Nanobody variants against a metallo-beta-lactamase domain protein

The target is a metallo-beta-lactamase domain-containing protein from unclassified Acidobacteriota. Its site spans a helix, neighboring strands and loops, and mixes nonpolar side chains with polar and charged ones. All structures and outcomes here are computed rather than measured, so read every effect on binding as a prediction.

Target sequence, possibly one domain of the protein: MRLIPIPAAHTDGDTLIHFTRADAIMAGDFYRSTEYPNIDRNNGGSLKGMIDGLNAVIQLAGPATKIIPGHGDSADRTAVAAHRDMIVALRDKVAPLVRQGKTQEEVVAAKLTNEFDSKVTGATAMTGDRFVGQVYAELK

Starting binder, a 116-residue nanobody: QVQLVESGGGLVQPRGSLRLSCAASGFTSSILAMSWYRQAPGKEREMVSTIVFEIGRKNYSDSVKGRFTISRDNAKNTVYLHMNSLKPEDTAVYYCNALAAGEYPWGQGTQVTVSS

Predicted starting complex, target first:
Amino acid sequence: MRLIPIPAAHTDGDTLIHFTRADAIMAGDFYRSTEYPNIDRNNGGSLKGMIDGLNAVIQLAGPATKIIPGHGDSADRTAVAAHRDMIVALRDKVAPLVRQGKTQEEVVAAKLTNEFDSKVTGATAMTGDRFVGQVYAELK
Amino acid sequence: QVQLVESGGGLVQPRGSLRLSCAASGFTSSILAMSWYRQAPGKEREMVSTIVFEIGRKNYSDSVKGRFTISRDNAKNTVYLHMNSLKPEDTAVYYCNALAAGEYPWGQGTQVTVSS
């Protein structure tokens, strides 16, 4: 068992746990397999740290590795990679709107998460809008 | 000061070979894994290969499987990417990344150009 601190992901105290013998990774709250992600910026979380944590999981995992999220059912490396790709895509959609001077309300109203709703188990407008707002707050 | 230094990039003809190196220094904790990523112009940075130090697992993206080999100098915190059968679509800046407890640094990148 190996404890791996991940700076500034969901919060500033996130840790992943790698069980090398059991071939499992406990990812904690920077990875959810249900709903849109949550960045607790008030407690030091960041979009960069969340992406870094997801990349760390993907790097450590093999094809059979069981990944235990902070919320939702366990996943595999492919699912974590798809989750990270969605986050990166949302960042890249928000970034130009920030450069254009859009407000957070305008960016959230654009419903950028709609194209992902069929791929996010338990997707809701509330969690999607929350996450887009958190991405906006990081990029502004 | 934590550093990753890539080297070995360059211009190569199709079906040619290159060896990239990534030397790690300044880490205060053990390195757990090292990875190669690449980014072509106008594209997202993508994972190419990873080596997990404790267990020796090597991961490859489907686009490079069978052509690229990641290896480690056991005496050093240095990893290599042996690239064979290079194609124009392998043209990119190649970045090294390391995972250690509390540290997730990137190198500056090394350019690989496969001419047509």

Numbering runs sequentially along each chain, with no antibody scheme. The binder's CDR1 loop meets target Arg2 and Ile4, CDR2 reaches from target Thr20 and Asp23 to the helix end around Leu60, and CDR3 lies along that helix and beside target Pro5. Several binder side chains hydrogen-bond to target Gln59. Each variant is made from and compared with the baseline, the best design so far, which begins as the starting nanobody.

Does Leu32Met+Arg57Ala weaken or strengthen the binder's grip?

Prediction: It weakens it greatly, and the baseline stays. In the baseline, binder Leu32 rests against target Arg2 and Ile4. Binder Arg57 forms a salt bridge with target Asp23, hydrogen-bonds to the Leu60 backbone and touches Gly62. The variant has no reliable bound structure. Losing arginine's charge and reach is a plausible cause, but the two changes cannot be separated here.

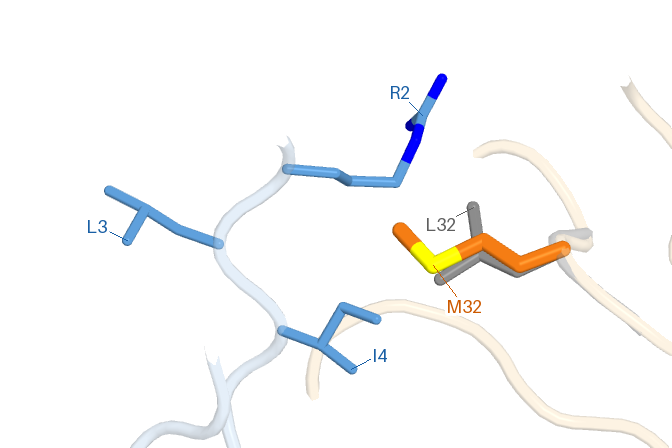
Leu32Met laid onto the baseline pose, with the old side chain gray, the new one orange and target Arg2, Leu3 and Ile4 blue. Each close-up shows one of several predicted models, with close polar atoms joined by dashes; some don't hold up in repeat predictions, and the text doesn't count them.

Relative to the baseline, would Ser29Phe raise or lower binding?

Prediction: Neither, most likely, and serine stays. Neither side chain at this CDR1 position makes lasting contact with the target, so the added ring seems to have nothing to work against.

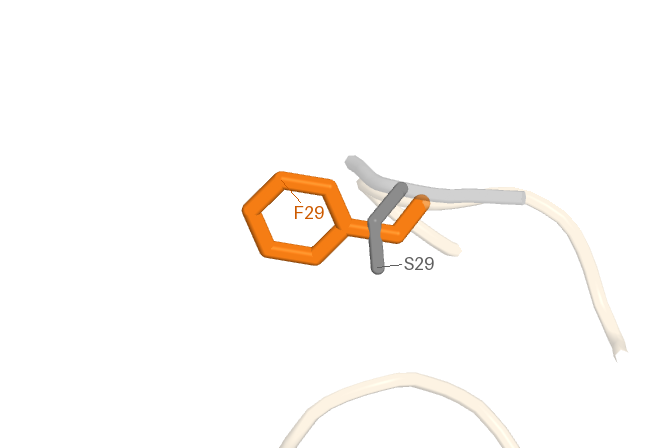
Ser29Phe, with no target residue near enough to draw.

Which direction does binding move with Val52Leu+Ala100Met?

Prediction: Downward, so both changes are dropped. Binder Val52 in CDR2 sits against target Leu60, while binder Ala100 in CDR3 has no consistent partner. The variant cannot be placed with confidence. Leucine may crowd a snug nonpolar contact, though methionine could also be responsible.

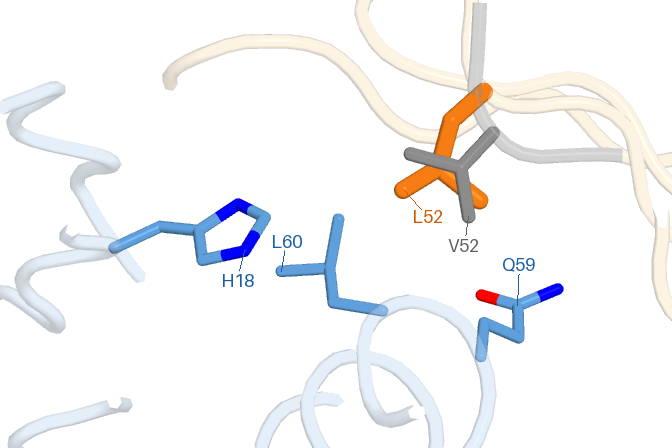
Val52Leu with target His18, Gln59 and Leu60.

Is Thr50Tyr likely to gain or lose affinity?

Prediction: It is likely to lose a great deal, and threonine stays. Binder Thr50 in CDR2 lies against target Gln59. No dependable pose emerges with tyrosine, suggesting that its ring needs more room than this spot offers.

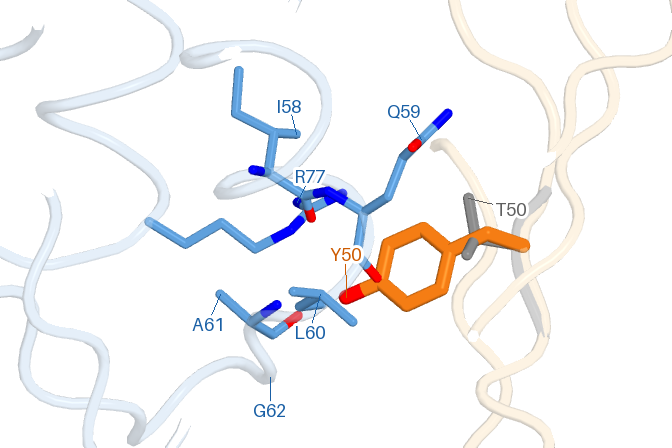
Thr50Tyr laid onto the baseline pose, with target Ile58 through Gly62 and Arg77.

Is Ala100Ser a gain, a loss or neutral for binding?

Prediction: Neutral, and it is not adopted. Neither alanine nor serine steadily engages the target. Nearby, binder Tyr104 stops packing against target Ala56, apparently at little cost.

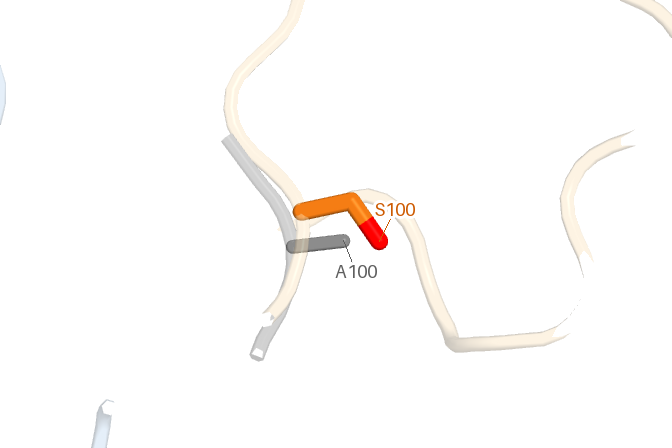
Ala100Ser, with no target residue within drawing range.

How does Val52Trp stack up against the baseline on binding?

Prediction: Far behind it, so valine remains. Valine's compact fit against target Leu60 gives way to an uncertain binding arrangement. Together with the earlier leucine variant, this suggests that a nonpolar side chain here also needs to be small.

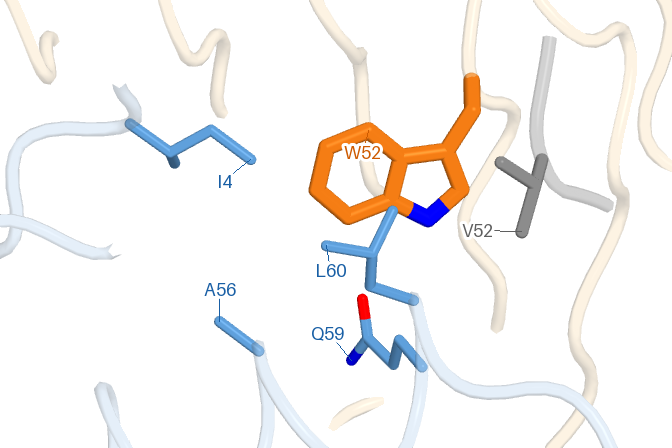
Val52Trp with target Ile4, Ala56, Gln59 and Leu60.

Does Arg57Tyr loosen or tighten the binder's hold?

Prediction: It loosens it sharply, and arginine stays. No convincing complex is found. Tyrosine cannot supply the positive charge that pairs with target Asp23 and may also miss the target's Leu60 backbone. This time the loss traces to binder position 57 alone.

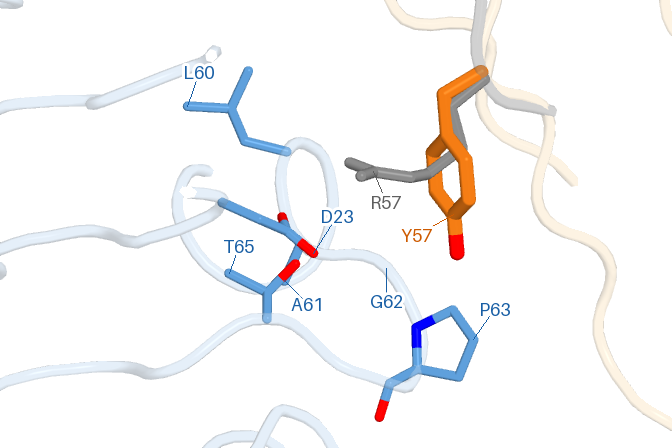
Arg57Tyr laid onto the baseline pose, with target Asp23, Leu60 through Pro63 and Thr65.

Would Leu32Gly+Ser35Glu be expected to raise or lower binding?

Prediction: Lower it greatly, most likely, so neither is kept. The variant's placement is unresolved. Glycine removes the side chain touching target Arg2 and Ile4, while glutamate puts length and charge where binder Ser35 hydrogen-bonds to target Gln59. Either change, or both, could account for the loss.

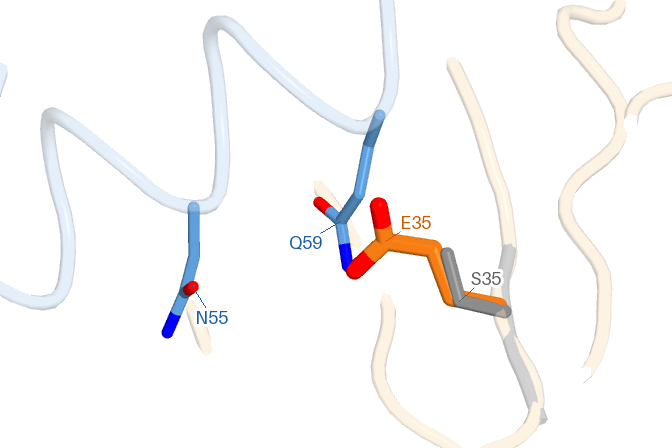
Ser35Glu laid onto the baseline pose, with target Asn55 and Gln59.

Which way does binding go with Thr50Leu+Asn59Gln?

Prediction: Steeply downward, leaving the baseline in place. Binder Thr50 touches target Gln59, and binder Asn59 hydrogen-bonds to the backbone of target Ala61. Both replacements are larger and might push CDR2 off the helix end, but there is no trustworthy pose to confirm this.

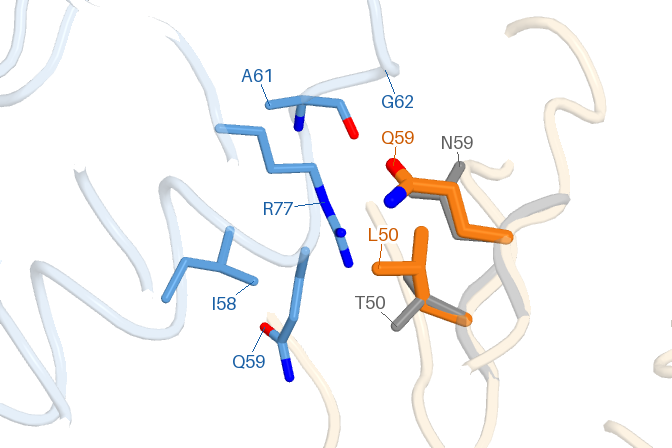
Thr50Leu+Asn59Gln laid onto the baseline pose, with target Ile58, Gln59, Ala61, Gly62 and Arg77.

Should Asn59Gln+Gly102Asp gain or lose affinity?

Prediction: It should lose heavily, and the pair is set aside. Binder Gly102 shares a backbone-to-backbone hydrogen bond with target Pro5, whereas the variant finds no clear pose. Aspartate may restrict the CDR3 backbone, and glutamine may be too long to keep asparagine's bond to target Ala61. Neither effect is isolated.

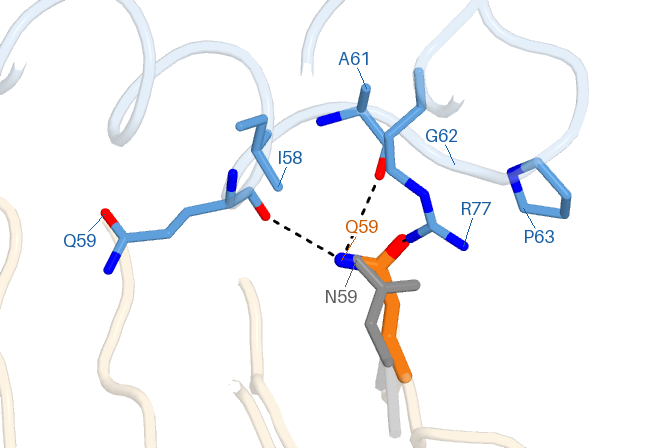
Asn59Gln with target Ile58, Gln59, Ala61 through Pro63 and Arg77.

Does Ile55Val count as a gain, a loss or neutral?

Prediction: Neutral, so isoleucine stays. The shorter valine still touches target Thr20, and binder Glu54 now also packs against and hydrogen-bonds to that threonine. These extra contacts bring no clear benefit.

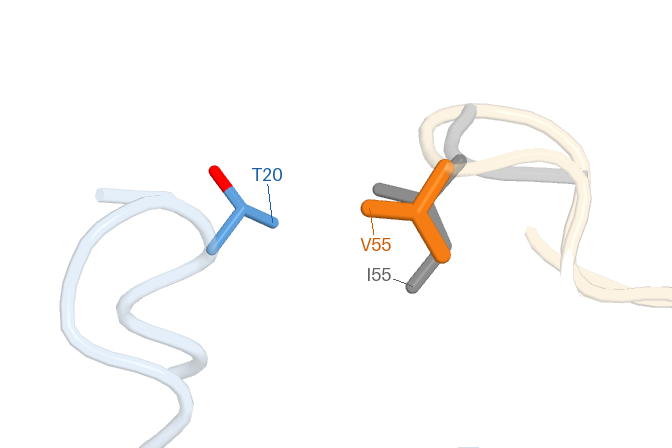
Ile55Val beside target Thr20.

How does Leu99Phe compare with the baseline on binding?

Prediction: It falls far behind and is discarded. Binder Leu99 in CDR3 nestles against Ala56 and Leu60 on the target helix. With phenylalanine the complex becomes uncertain, perhaps because a broad, rigid ring fits this nonpolar patch poorly.

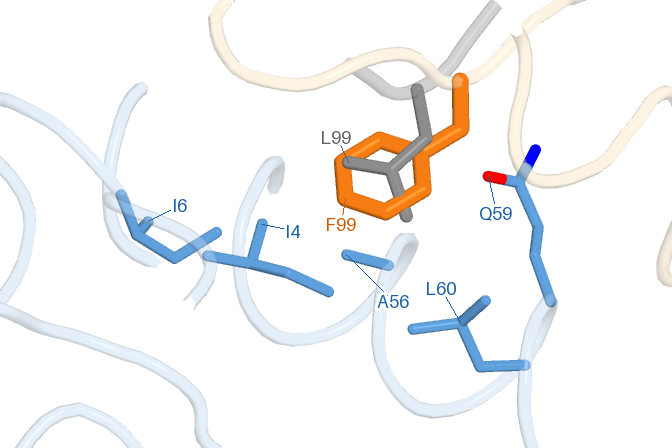
Leu99Phe with target Ile4, Ile6, Ala56, Gln59 and Leu60.

Does Ala33Leu weaken or strengthen the grip on the target?

Prediction: It weakens it severely, and alanine remains. Binder Ala33 in CDR1 only grazes target Leu60, and the leucine variant has no well-defined pose. A light contact apparently need not mean there is space to fill.

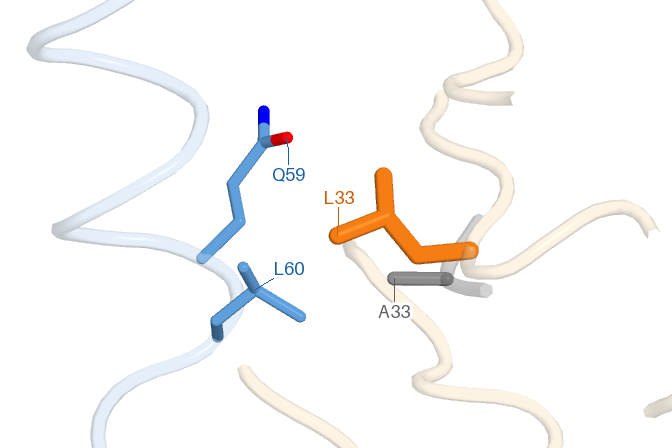
Ala33Leu with target Gln59 and Leu60.

Relative to the baseline, would Gly102Leu+Tyr104Glu raise or lower binding?

Prediction: Lower it, most likely, so the baseline holds. Binder Tyr104 lies across target Asp52, Asn55, Ala56 and Gln59, hydrogen-bonding to Gln59 and the Ala56 backbone. Glutamate gives this up and brings a negative charge near target Asp52, while binder Leu102 loses the backbone bond to target Pro5. Repulsion and lost contacts may both contribute.

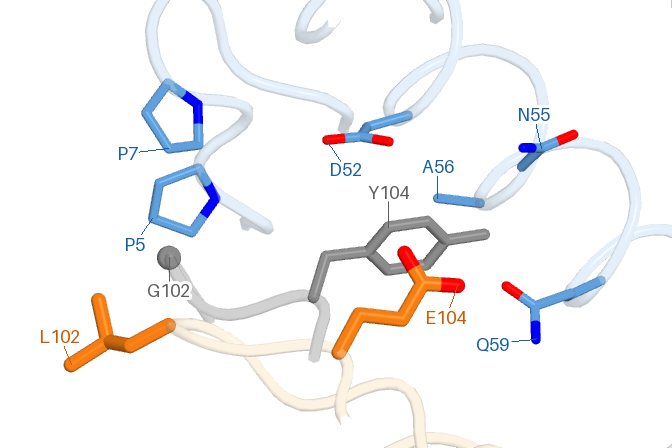
Gly102Leu+Tyr104Glu with target Pro5, Pro7, Asp52, Asn55, Ala56 and Gln59.

Which direction does Thr50Lys move binding?

Prediction: Far downward, and threonine is retained. Its contact with target Gln59 is replaced by no dependable arrangement. Lysine, tyrosine and leucine differ in chemistry, yet all are larger than threonine, so crowding is a reasonable common explanation.

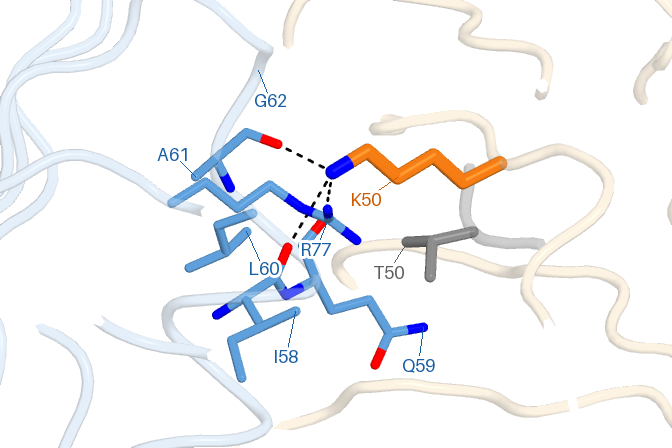
Thr50Lys with target Ile58 through Gly62 and Arg77.

Is Glu54Asp+Tyr104Phe likely to gain or lose affinity?

Prediction: It is likely to gain, and it becomes the new baseline. Binder Asp54 keeps the salt bridge to target Arg2 with a shorter side chain. Binder Phe104 gives up tyrosine's hydrogen bonds and its packing against target Asn55, Ala56 and Gln59, but still touches Asp52 and now reaches Ile6. The plain ring may suit that nonpolar neighbor, and aspartate may sacrifice less flexibility on binding. Neither change can be credited alone.

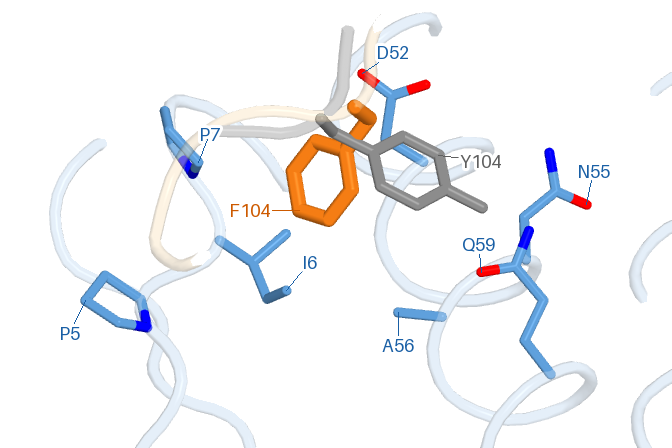
Tyr104Phe with target Pro5 through Pro7, Asp52, Asn55, Ala56 and Gln59.

On this baseline, is Leu32Ala a gain, a loss or neutral?

Prediction: A gain, and it is carried forward. Alanine keeps leucine's contact with target Arg2 but not with Ile4. Meanwhile, binder Ser30 gains a backbone hydrogen bond to target Arg2, binder Asp54 meets target Thr20, and binder Leu99 reaches target Ile4. The smaller side chain may let the surrounding loops settle closer.

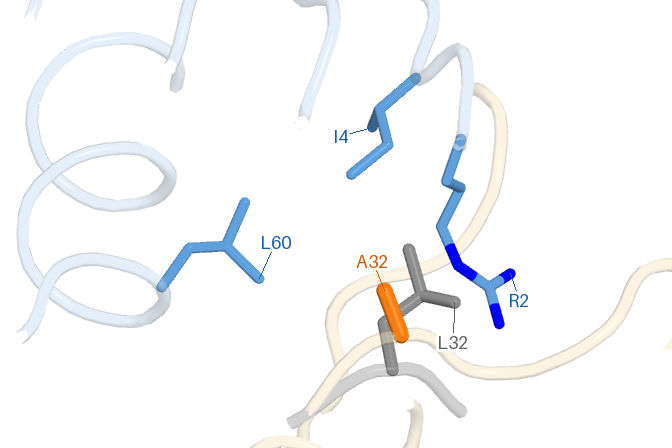
Leu32Ala with target Arg2, Ile4 and Leu60.

The best design overall is Leu32Ala+Glu54Asp+Tyr104Phe. It is predicted to bind far better than the starting nanobody, although confidence in its modeled interface is moderate.

Final sequence: QVQLVESGGGLVQPRGSLRLSCAASGFTSSIAAMSWYRQAPGKEREMVSTIVFDIGRKNYSDSVKGRFTISRDNAKNTVYLHMNSLKPEDTAVYYCNALAAGEFPWGQGTQVTVSS

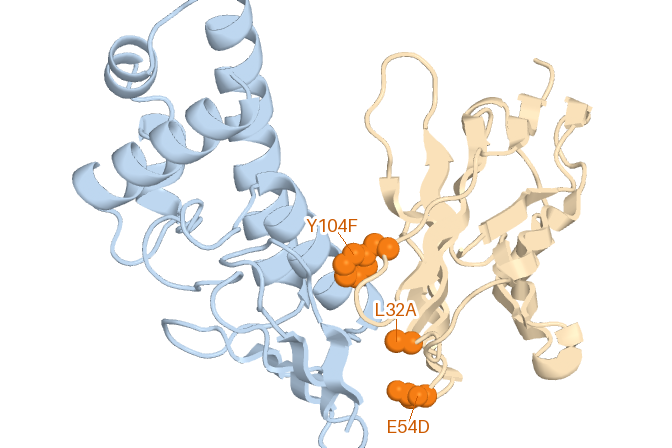
The whole final complex, with the target pale blue, the binder pale orange and the side chains changed by Leu32Ala+Glu54Asp+Tyr104Phe as orange spheres.

For this target, the predictions favor complementary charges around a compact center. Binder Arg57 supplies a long, positive side chain for target Asp23, and an acidic residue at binder position 54 pairs with target Arg2. Modest aliphatic side chains, binder Val52 and Leu99, cover target Leu60. Binder Thr50 fits against target Gln59, to which binder Tyr37 and Asn97 hydrogen-bond, though those two are untested. Binder Asn59 and Gly102 hold the target's backbone and seem worth keeping, on evidence from paired changes only.

The predictions also favor alanine at binder position 32 and, alongside Asp54, phenylalanine at 104, where the ring meets target Ile6, Pro7 and Asp52. The single changes at binder positions 29, 55 and 100 make little difference. The predictions argue against added bulk at binder positions 33, 50, 52 and 99, against replacing Arg57 and, less certainly, against acidic side chains at 35, 102 and 104.